# A minibinder against Rhizophagus phosphatidylglycerol/phosphatidylinositol transfer protein

The starting design is a 63-residue minibinder that lays its first strand alongside a strand of the target, the phosphatidylglycerol/phosphatidylinositol transfer protein from Rhizophagus. All structures and outcomes here come from computation, and none has been measured experimentally.

Target sequence: MPYRISNIITVSIQPDPPLANQPAIFTISGTLKTGVITTGSKLVIFVLDNNGNTLGEALTDDICSFPGMTCPANYFSLIRKVQILNLPATYSFVVQILDASGKTLGCSLGTVTGTN

Starting design: MKFEQYVAKEFKLNGKDYKALISLKPDKNGNPILYVAEKDEIAGYIKYTDDDPEYEEILKAIQ

Predicted complex (target, then binder):
Amino acid sequence: MPYRISNIITVSIQPDPPLANQPAIFTISGTLKTGVITTGSKLVIFVLDNNGNTLGEALTDDICSFPGMTCPANYFSLIRKVQILNLPATYSFVVQILDASGKTLGCSLGTVTGTN
Amino acid sequence: MKFEQYVAKEFKLNGKDYKALISLKPDKNGNPILYVAEKDEIAGYIKYTDDDPEYEEILKAIQ
């Protein structure tokens, strides 16, 4: 993939799958191959329905404010508690890391398709 | 659930600025899944798959 450079974001969620109207713990980690996490870098988490429509509001956090983060950094390890709202049969979580200018450093998407 | 990696790319279409999340793992038809939003939106993506009428136009603009 010489024309597409992608930083890998590892995401796990507990419980998996999450339960409606309950919190879920997101563990989000990775090491950037390109770019750097600096002051102003953001973690963004949002939920999409099967048509791509956003459910609820996006959560935006300053990465450098997370416990254990020292910026600038190319490594991140974040624990974020997320309140889960009502869930349709099919939905996706989107987890993005943005640099200080709002450019995407990495994006990971997980989909649940009515298997529970 | 399994999280899959997406590539982000900015593009122009009809004189307007957009951003796309493009799946690295293709769908069952071998085509990427696209999520497109206006560049200045924090969220507000719209999903496009190969059976949407706009899909080919968007994919060409991303190239």

Binder Glu4 and Tyr6 pair with target Leu109 and Cys107 through backbone hydrogen bonds. Just ahead of this strand, binder Met1 and Phe3 rest on a hydrophobic patch around target Ile13 and Phe93. Binder Tyr35, Gly44, Tyr45 and Lys47 meet another surface, running from target Phe46 to Thr54.

Each trial makes a change to the reference, meaning the best design so far, and is compared with it.

## The first strand and its polar contacts

Trial 1 makes Q5H in the first strand, where binder Gln5 lies against target Ile8 and hydrogen bonds to Ser108 and the Ile9 backbone. With Q5H, predicted binding holds about steady, and the reference stays. His5 lacks those hydrogen bonds but touches target Ser6 as well as Ile8, so the ring's packing may offset the loss.

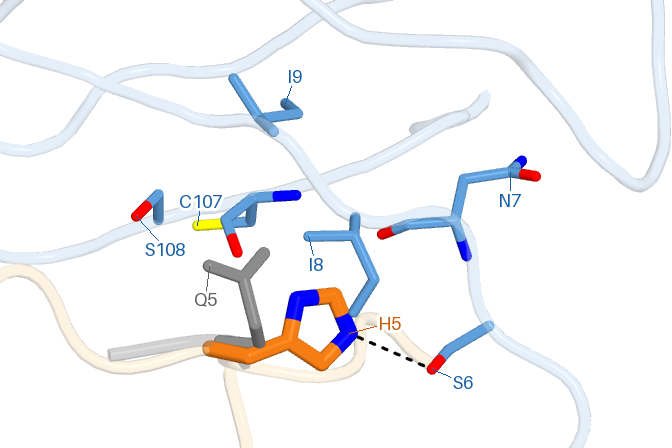
Q5H is shown near target Ser6, Ile8, Ile9 and Ser108, with the old side chain gray, the new one orange and target residues blue. Only one of the repeated predictions is pictured each time, with dashes for its possible hydrogen bonds; the text follows the consensus of the predictions, so the two can differ.

Trial 2 makes K9E further along the strand, where binder Lys9 has no lasting contact with the target. The variant is predicted to leave the binder better able to bind, and it becomes the reference. Glu9 packs against target Arg4 and forms a salt bridge with it, while binder Val7 gains contact with target Ser6. Replacing a like charge with an opposite one beside the arginine probably explains the gain.

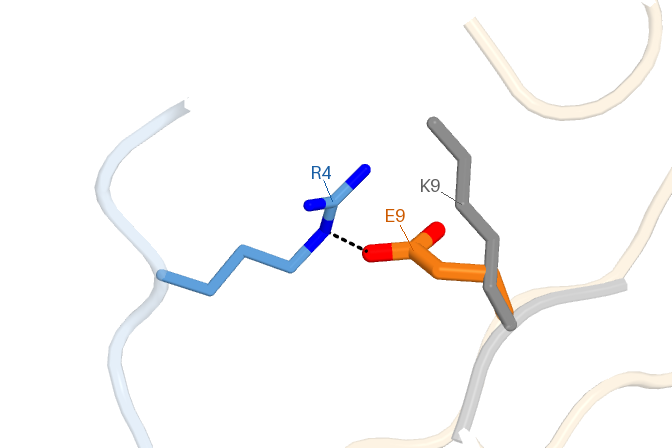
K9E is shown with target Arg4.

Trial 3, Q5N, shortens the binder amide that reaches target Ile8, Ile9 and Ser108. One would expect this variant to bind more weakly than the reference. Asn5 keeps the Ile8 and Ile9 contacts but loses the bond to Ser108, which instead bonds to the backbone of binder Glu4. Binder Phe3 also comes away from target Ile13. Asparagine seems too short to span the site as glutamine does.

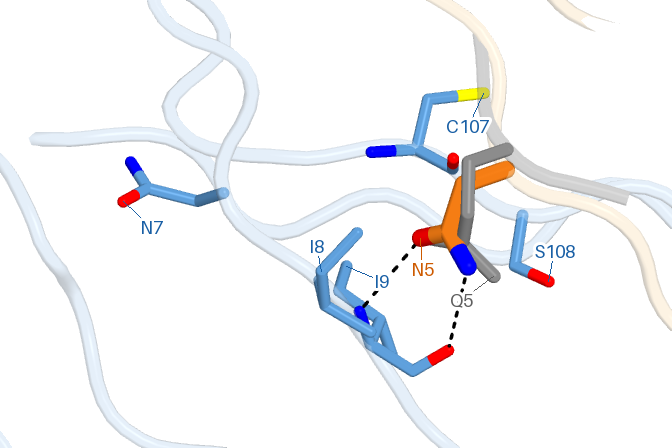
Q5N is shown with target Ile8, Ile9 and Ser108.

Trial 4, E10S, replaces a first-strand glutamate that forms a salt bridge with target Lys103. Incorporating E10S is predicted to leave affinity much the same, and the change is not kept. Ser10 makes no lasting target contact, suggesting that this bridge is worth little, perhaps because water competes for both charges. The contact between binder Val7 and target Ser6 also lapses, as it does in many trials, so its loss alone says little about an outcome.

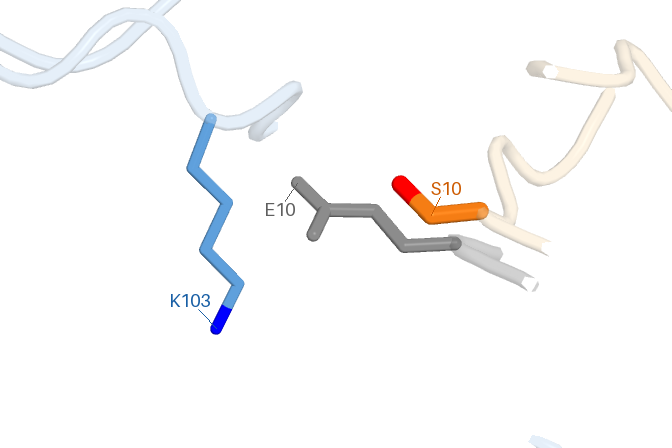
E10S is shown with target Lys103.

## The binder's N-terminus and neighbouring strands

Trial 5 makes M1Q. Binder Met1 nestles among target Ile13, Pro18, Phe93, Gly110 and Val112, and its backbone hydrogen bonds to Asp16. With M1Q, modelled binding weakens. Gln1 keeps the Asp16 bond, lies along Gly110, Thr111 and Val112, and bonds to the Thr111 backbone, but it leaves Ile13, Pro18 and Phe93. The added polar contact apparently cannot replace that hydrophobic packing.

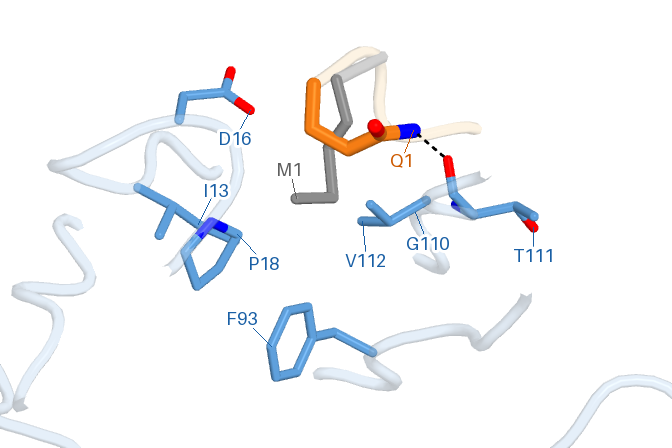
M1Q is shown with target Ile13, Asp16, Pro18, Phe93 and Thr111.

Trial 6, M1H, puts a ring in place of the same methionine on the target's hydrophobic patch. The variant is predicted to leave the binder far less able to bind. His1 makes the same contacts as Gln1 and likewise gives up target Ile13, Pro18 and Phe93. A rigid polar ring may fit the patch poorly, though the contacts do not explain why the drop is larger.

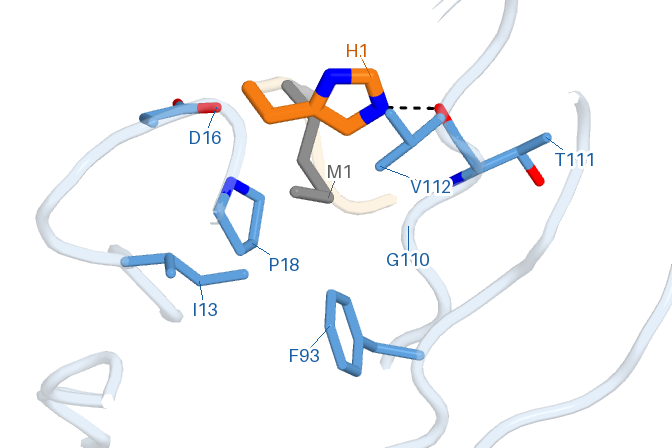
M1H is shown with target Ile13, Pro18, Phe93, Thr111 and Val112.

Trial 7 makes Y6I in the paired strand. Binder Tyr6 shares a backbone hydrogen bond with target Cys107 and covers Cys107 and Leu109. One would expect the variant to bind more weakly than the reference. Ile6 keeps these contacts and adds target Ser108, and binder Glu4 and Lys47 also gain contacts, but binder Gln5 loses its bond to Ser108. Although isoleucine generally suits strands, its branched shape may cover this surface less well than a flat ring.

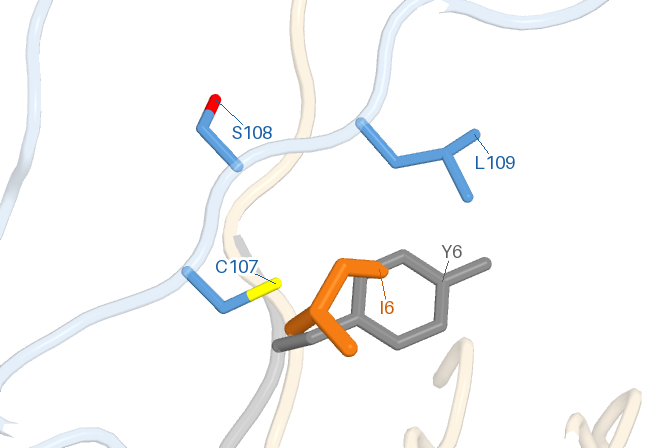
Y6I is shown with target Cys107, Ser108 and Leu109.

Trial 8, Q5D, places an acid where binder Gln5 hydrogen bonds to target Ile9 and Ser108. Incorporating Q5D is expected to reduce affinity. Asp5 retains only the packing against target Ile8, although the backbone of binder Glu4 picks up Ser108. Histidine loses the same hydrogen bonds at no evident cost, so the likelier trouble is a short, charged side chain that offers nothing in exchange.

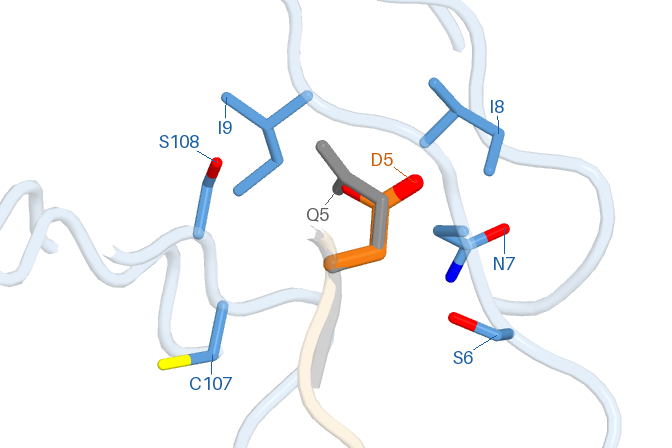
Q5D is shown with target Ser6, Ile8, Ile9 and Ser108.

Trial 9 makes I22E in the second strand, where binder Ile22 just grazes target Arg4. With I22E, predicted binding weakens, even though Glu22 forms a salt bridge with Arg4. That arginine already pairs with binder Glu9, so another acid may add little while crowding negative charges together and removing a good strand-forming residue.

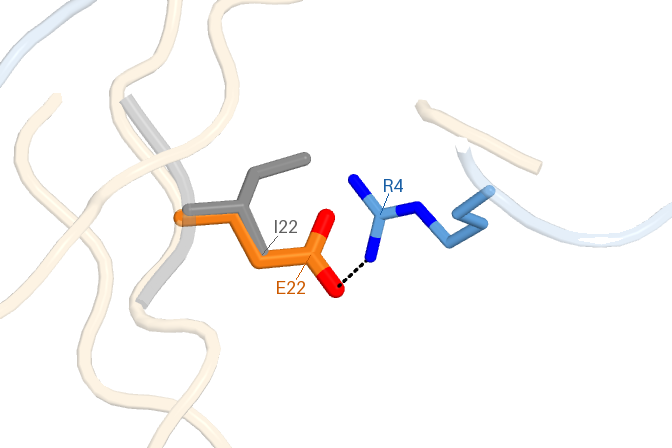
I22E is shown with target Arg4.

Trial 10, F3Y, adds a hydroxyl to binder Phe3, which sits in the N-terminal loop against target Val11, Ile13, Phe93, Ser108, Leu109 and Gly110. The variant is predicted to leave the binder much less able to bind. Tyr3 holds on to only Val11, Ile13 and Gly110. This largely nonpolar site probably has neither room nor a partner for the hydroxyl, which would push the ring out of position.

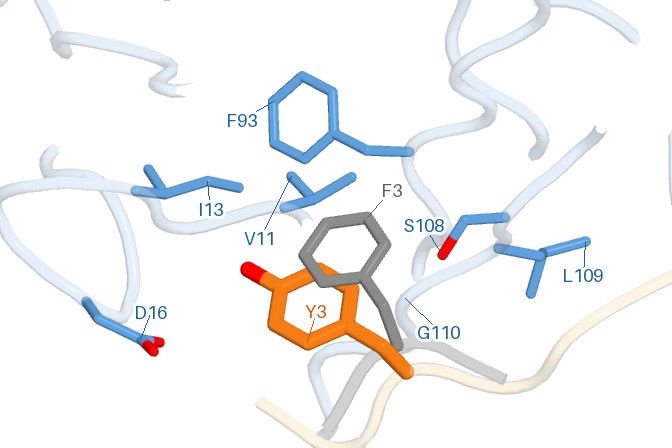
F3Y is shown with target Val11, Ile13, Phe93, Ser108, Leu109 and Gly110.

## The binder's loops and fourth strand

Trial 11 makes Y45E in a loop, where binder Tyr45 leans on target Phe46. One would expect the variant to bind far more weakly than the reference. Glu45 still touches Phe46, so the cost seems to lie in the nature of the contact. A carboxylate is hard to strip of water and is a poor substitute for an aromatic ring against phenylalanine.

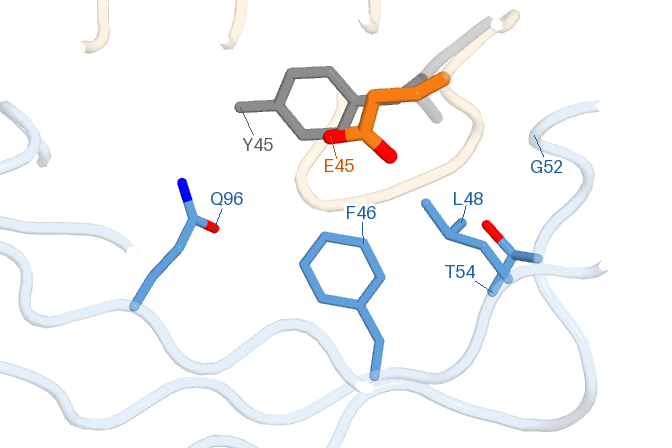
Y45E is shown with target Phe46, Leu48, Thr54 and Gln96.

Trial 12, G30I, changes a binder loop glycine that sits away from the target. Incorporating G30I is predicted to reduce affinity. Ile30 does not engage the target either, so the contacts offer no clear explanation. The loop may need a backbone conformation that is easy for glycine and strained for isoleucine.

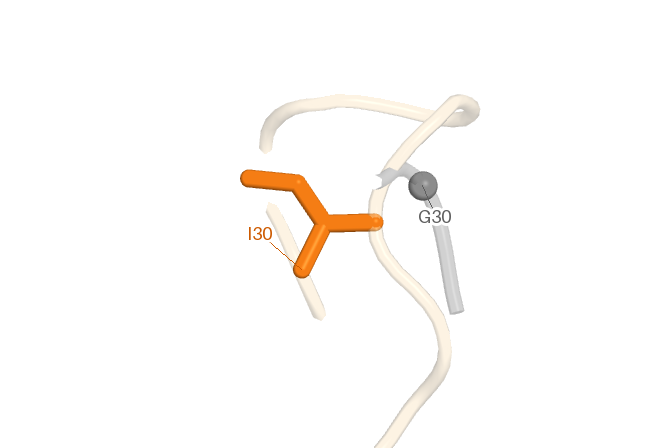
G30I is shown with no target residue near enough to draw.

Trial 13, K47E, reverses a charge in the fourth strand, where binder Lys47 lies against target Asn51. With K47E, computed binding weakens. Glu47 only brushes Asn51 and Gly52, which suggests that lysine's reach or its positive charge helps it settle on this target loop.

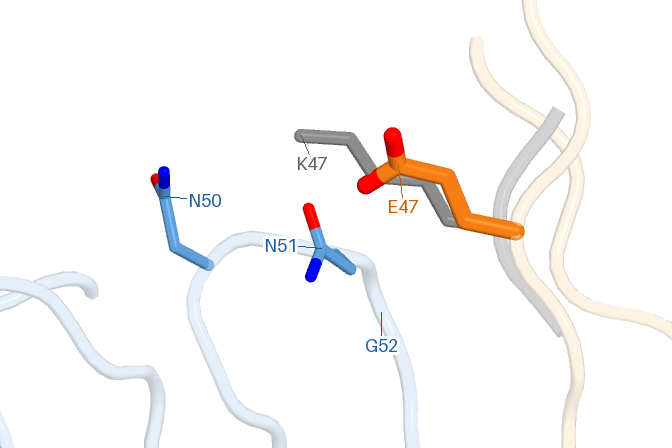
K47E is shown with target Asn50, Asn51 and Gly52.

Trial 14 makes G44Q at a binder loop glycine that, in the reference, has only faint contact with target Thr54. The variant is expected to leave the binder about as able to bind, and it is not carried forward. Gln44 stays just as marginal to Thr54, so the position seems to accept a larger side chain without making use of it.

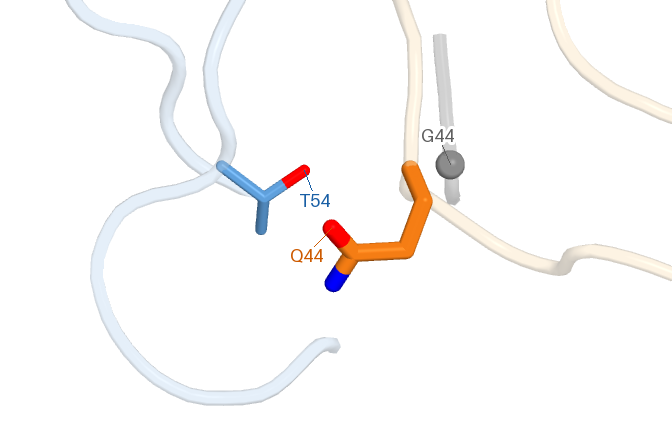
G44Q is shown with target Thr54.

Trial 15, K47N, puts a short neutral amide in place of the binder lysine resting on target Asn51. One would expect this variant to bind more weakly than the reference. Like Glu47, Asn47 scarcely reaches Asn51 and Gly52. Added negative charge therefore cannot explain both results, and the loss of lysine's length or positive charge is the likelier cause.

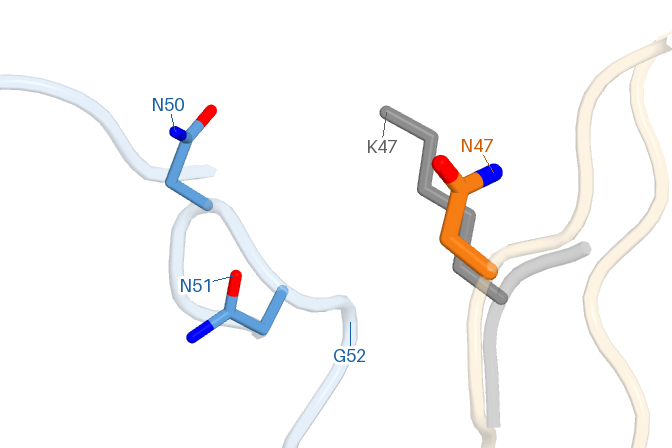
K47N is shown with target Asn50, Asn51 and Gly52.

## Around the ends of the paired strand

Trial 16, A8G, removes the methyl group with which binder Ala8, in the first strand, touches target Thr104. Incorporating A8G is predicted to boost affinity, and the design carrying K9E and A8G becomes the reference. Gly8 hardly meets Thr104, but binder Leu24 now packs against target Ser6, and binder Tyr45 hydrogen bonds to target Gln96. The smaller, more flexible residue may let the binder seat itself better across the whole interface.

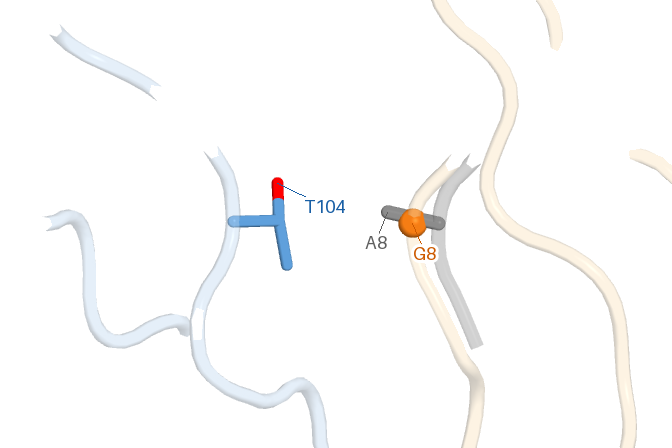
A8G is shown with target Thr104.

Trial 17 makes M1H on this new reference, where binder Met1 still contacts target Ile13, Pro18, Phe93, Gly110 and Val112. With M1H, predicted binding weakens, though less steeply than in trial 6. His1 again trades Ile13, Pro18 and Phe93 for Thr111. Elsewhere, binder Ile22 and Leu59 gain contact with the target's own Met1, which apparently does not make up for the uncovered patch.

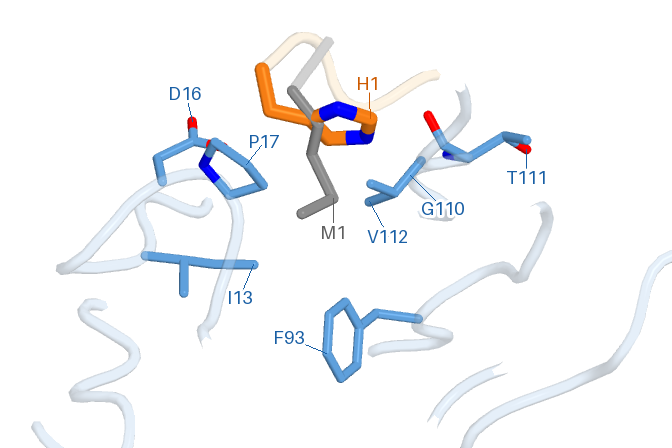
M1H is shown with target Ile13, Asp16, Pro17, Phe93 and Thr111.

Trial 18, L24V, shortens the binder loop leucine that lies against target Ser6. The variant is predicted to leave the binder about equally able to bind, and the reference stays. Val24 only skims Ser6, while binder Leu59 gains contact with target Met1. Either the Ser6 packing matters little or the new contact offsets its loss.

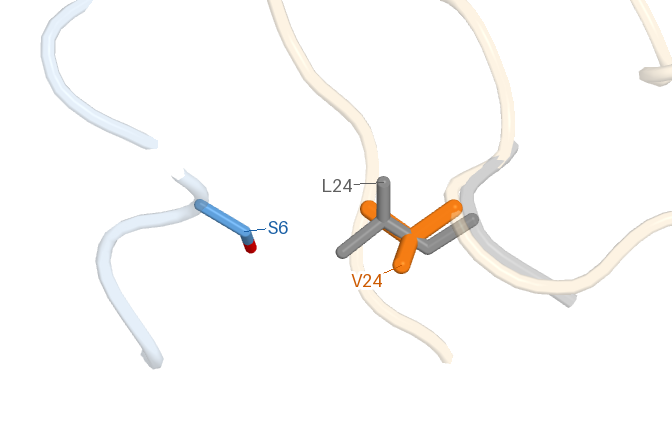
L24V is shown with target Ser6.

## The whole interface

The best design overall carries K9E and A8G. It is predicted to bind far better than the starting design, and its interface is modelled with confidence.

Final design: MKFEQYVGEEFKLNGKDYKALISLKPDKNGNPILYVAEKDEIAGYIKYTDDDPEYEEILKAIQ

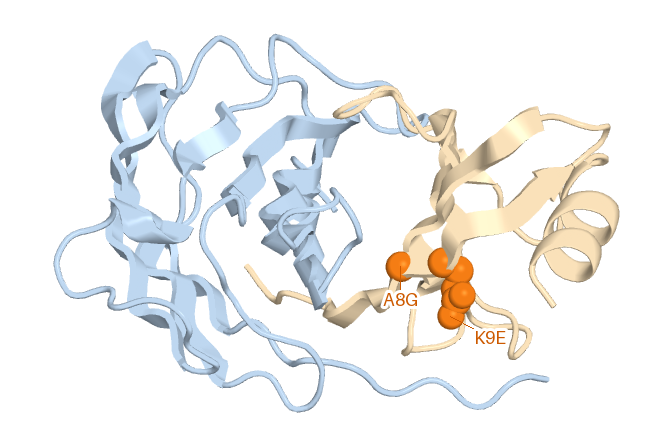
The final complex is shown with the target pale blue, the binder pale orange and the side chains that differ from the start as orange spheres.

The predictions favor a binder that pairs a strand with target Cys107 to Leu109 and covers the hydrophobic surfaces beside it. That means a flexible nonpolar methionine at binder position 1 and phenylalanine at 3 for the patch around target Ile13 and Phe93, with aromatic tyrosines at 6, over target Cys107 and Leu109, and at 45, against target Phe46. They also favor an acid at binder position 9 facing target Arg4, glycine at 8, glutamine or histidine at 5, and lysine at 47 reaching target Asn51. Binder positions 10, 24 and 44 tolerate the changes tried.

The predictions argue against polar replacements at binder position 1, a hydroxyl on the ring at 3, short polar side chains at 5 or 47, glutamate at 22, 45 or 47, and isoleucine at 6 or 30. In these models, a new hydrogen bond or salt bridge is no guarantee of a gain, and the largest losses come from putting polar groups against the target's hydrophobic surfaces.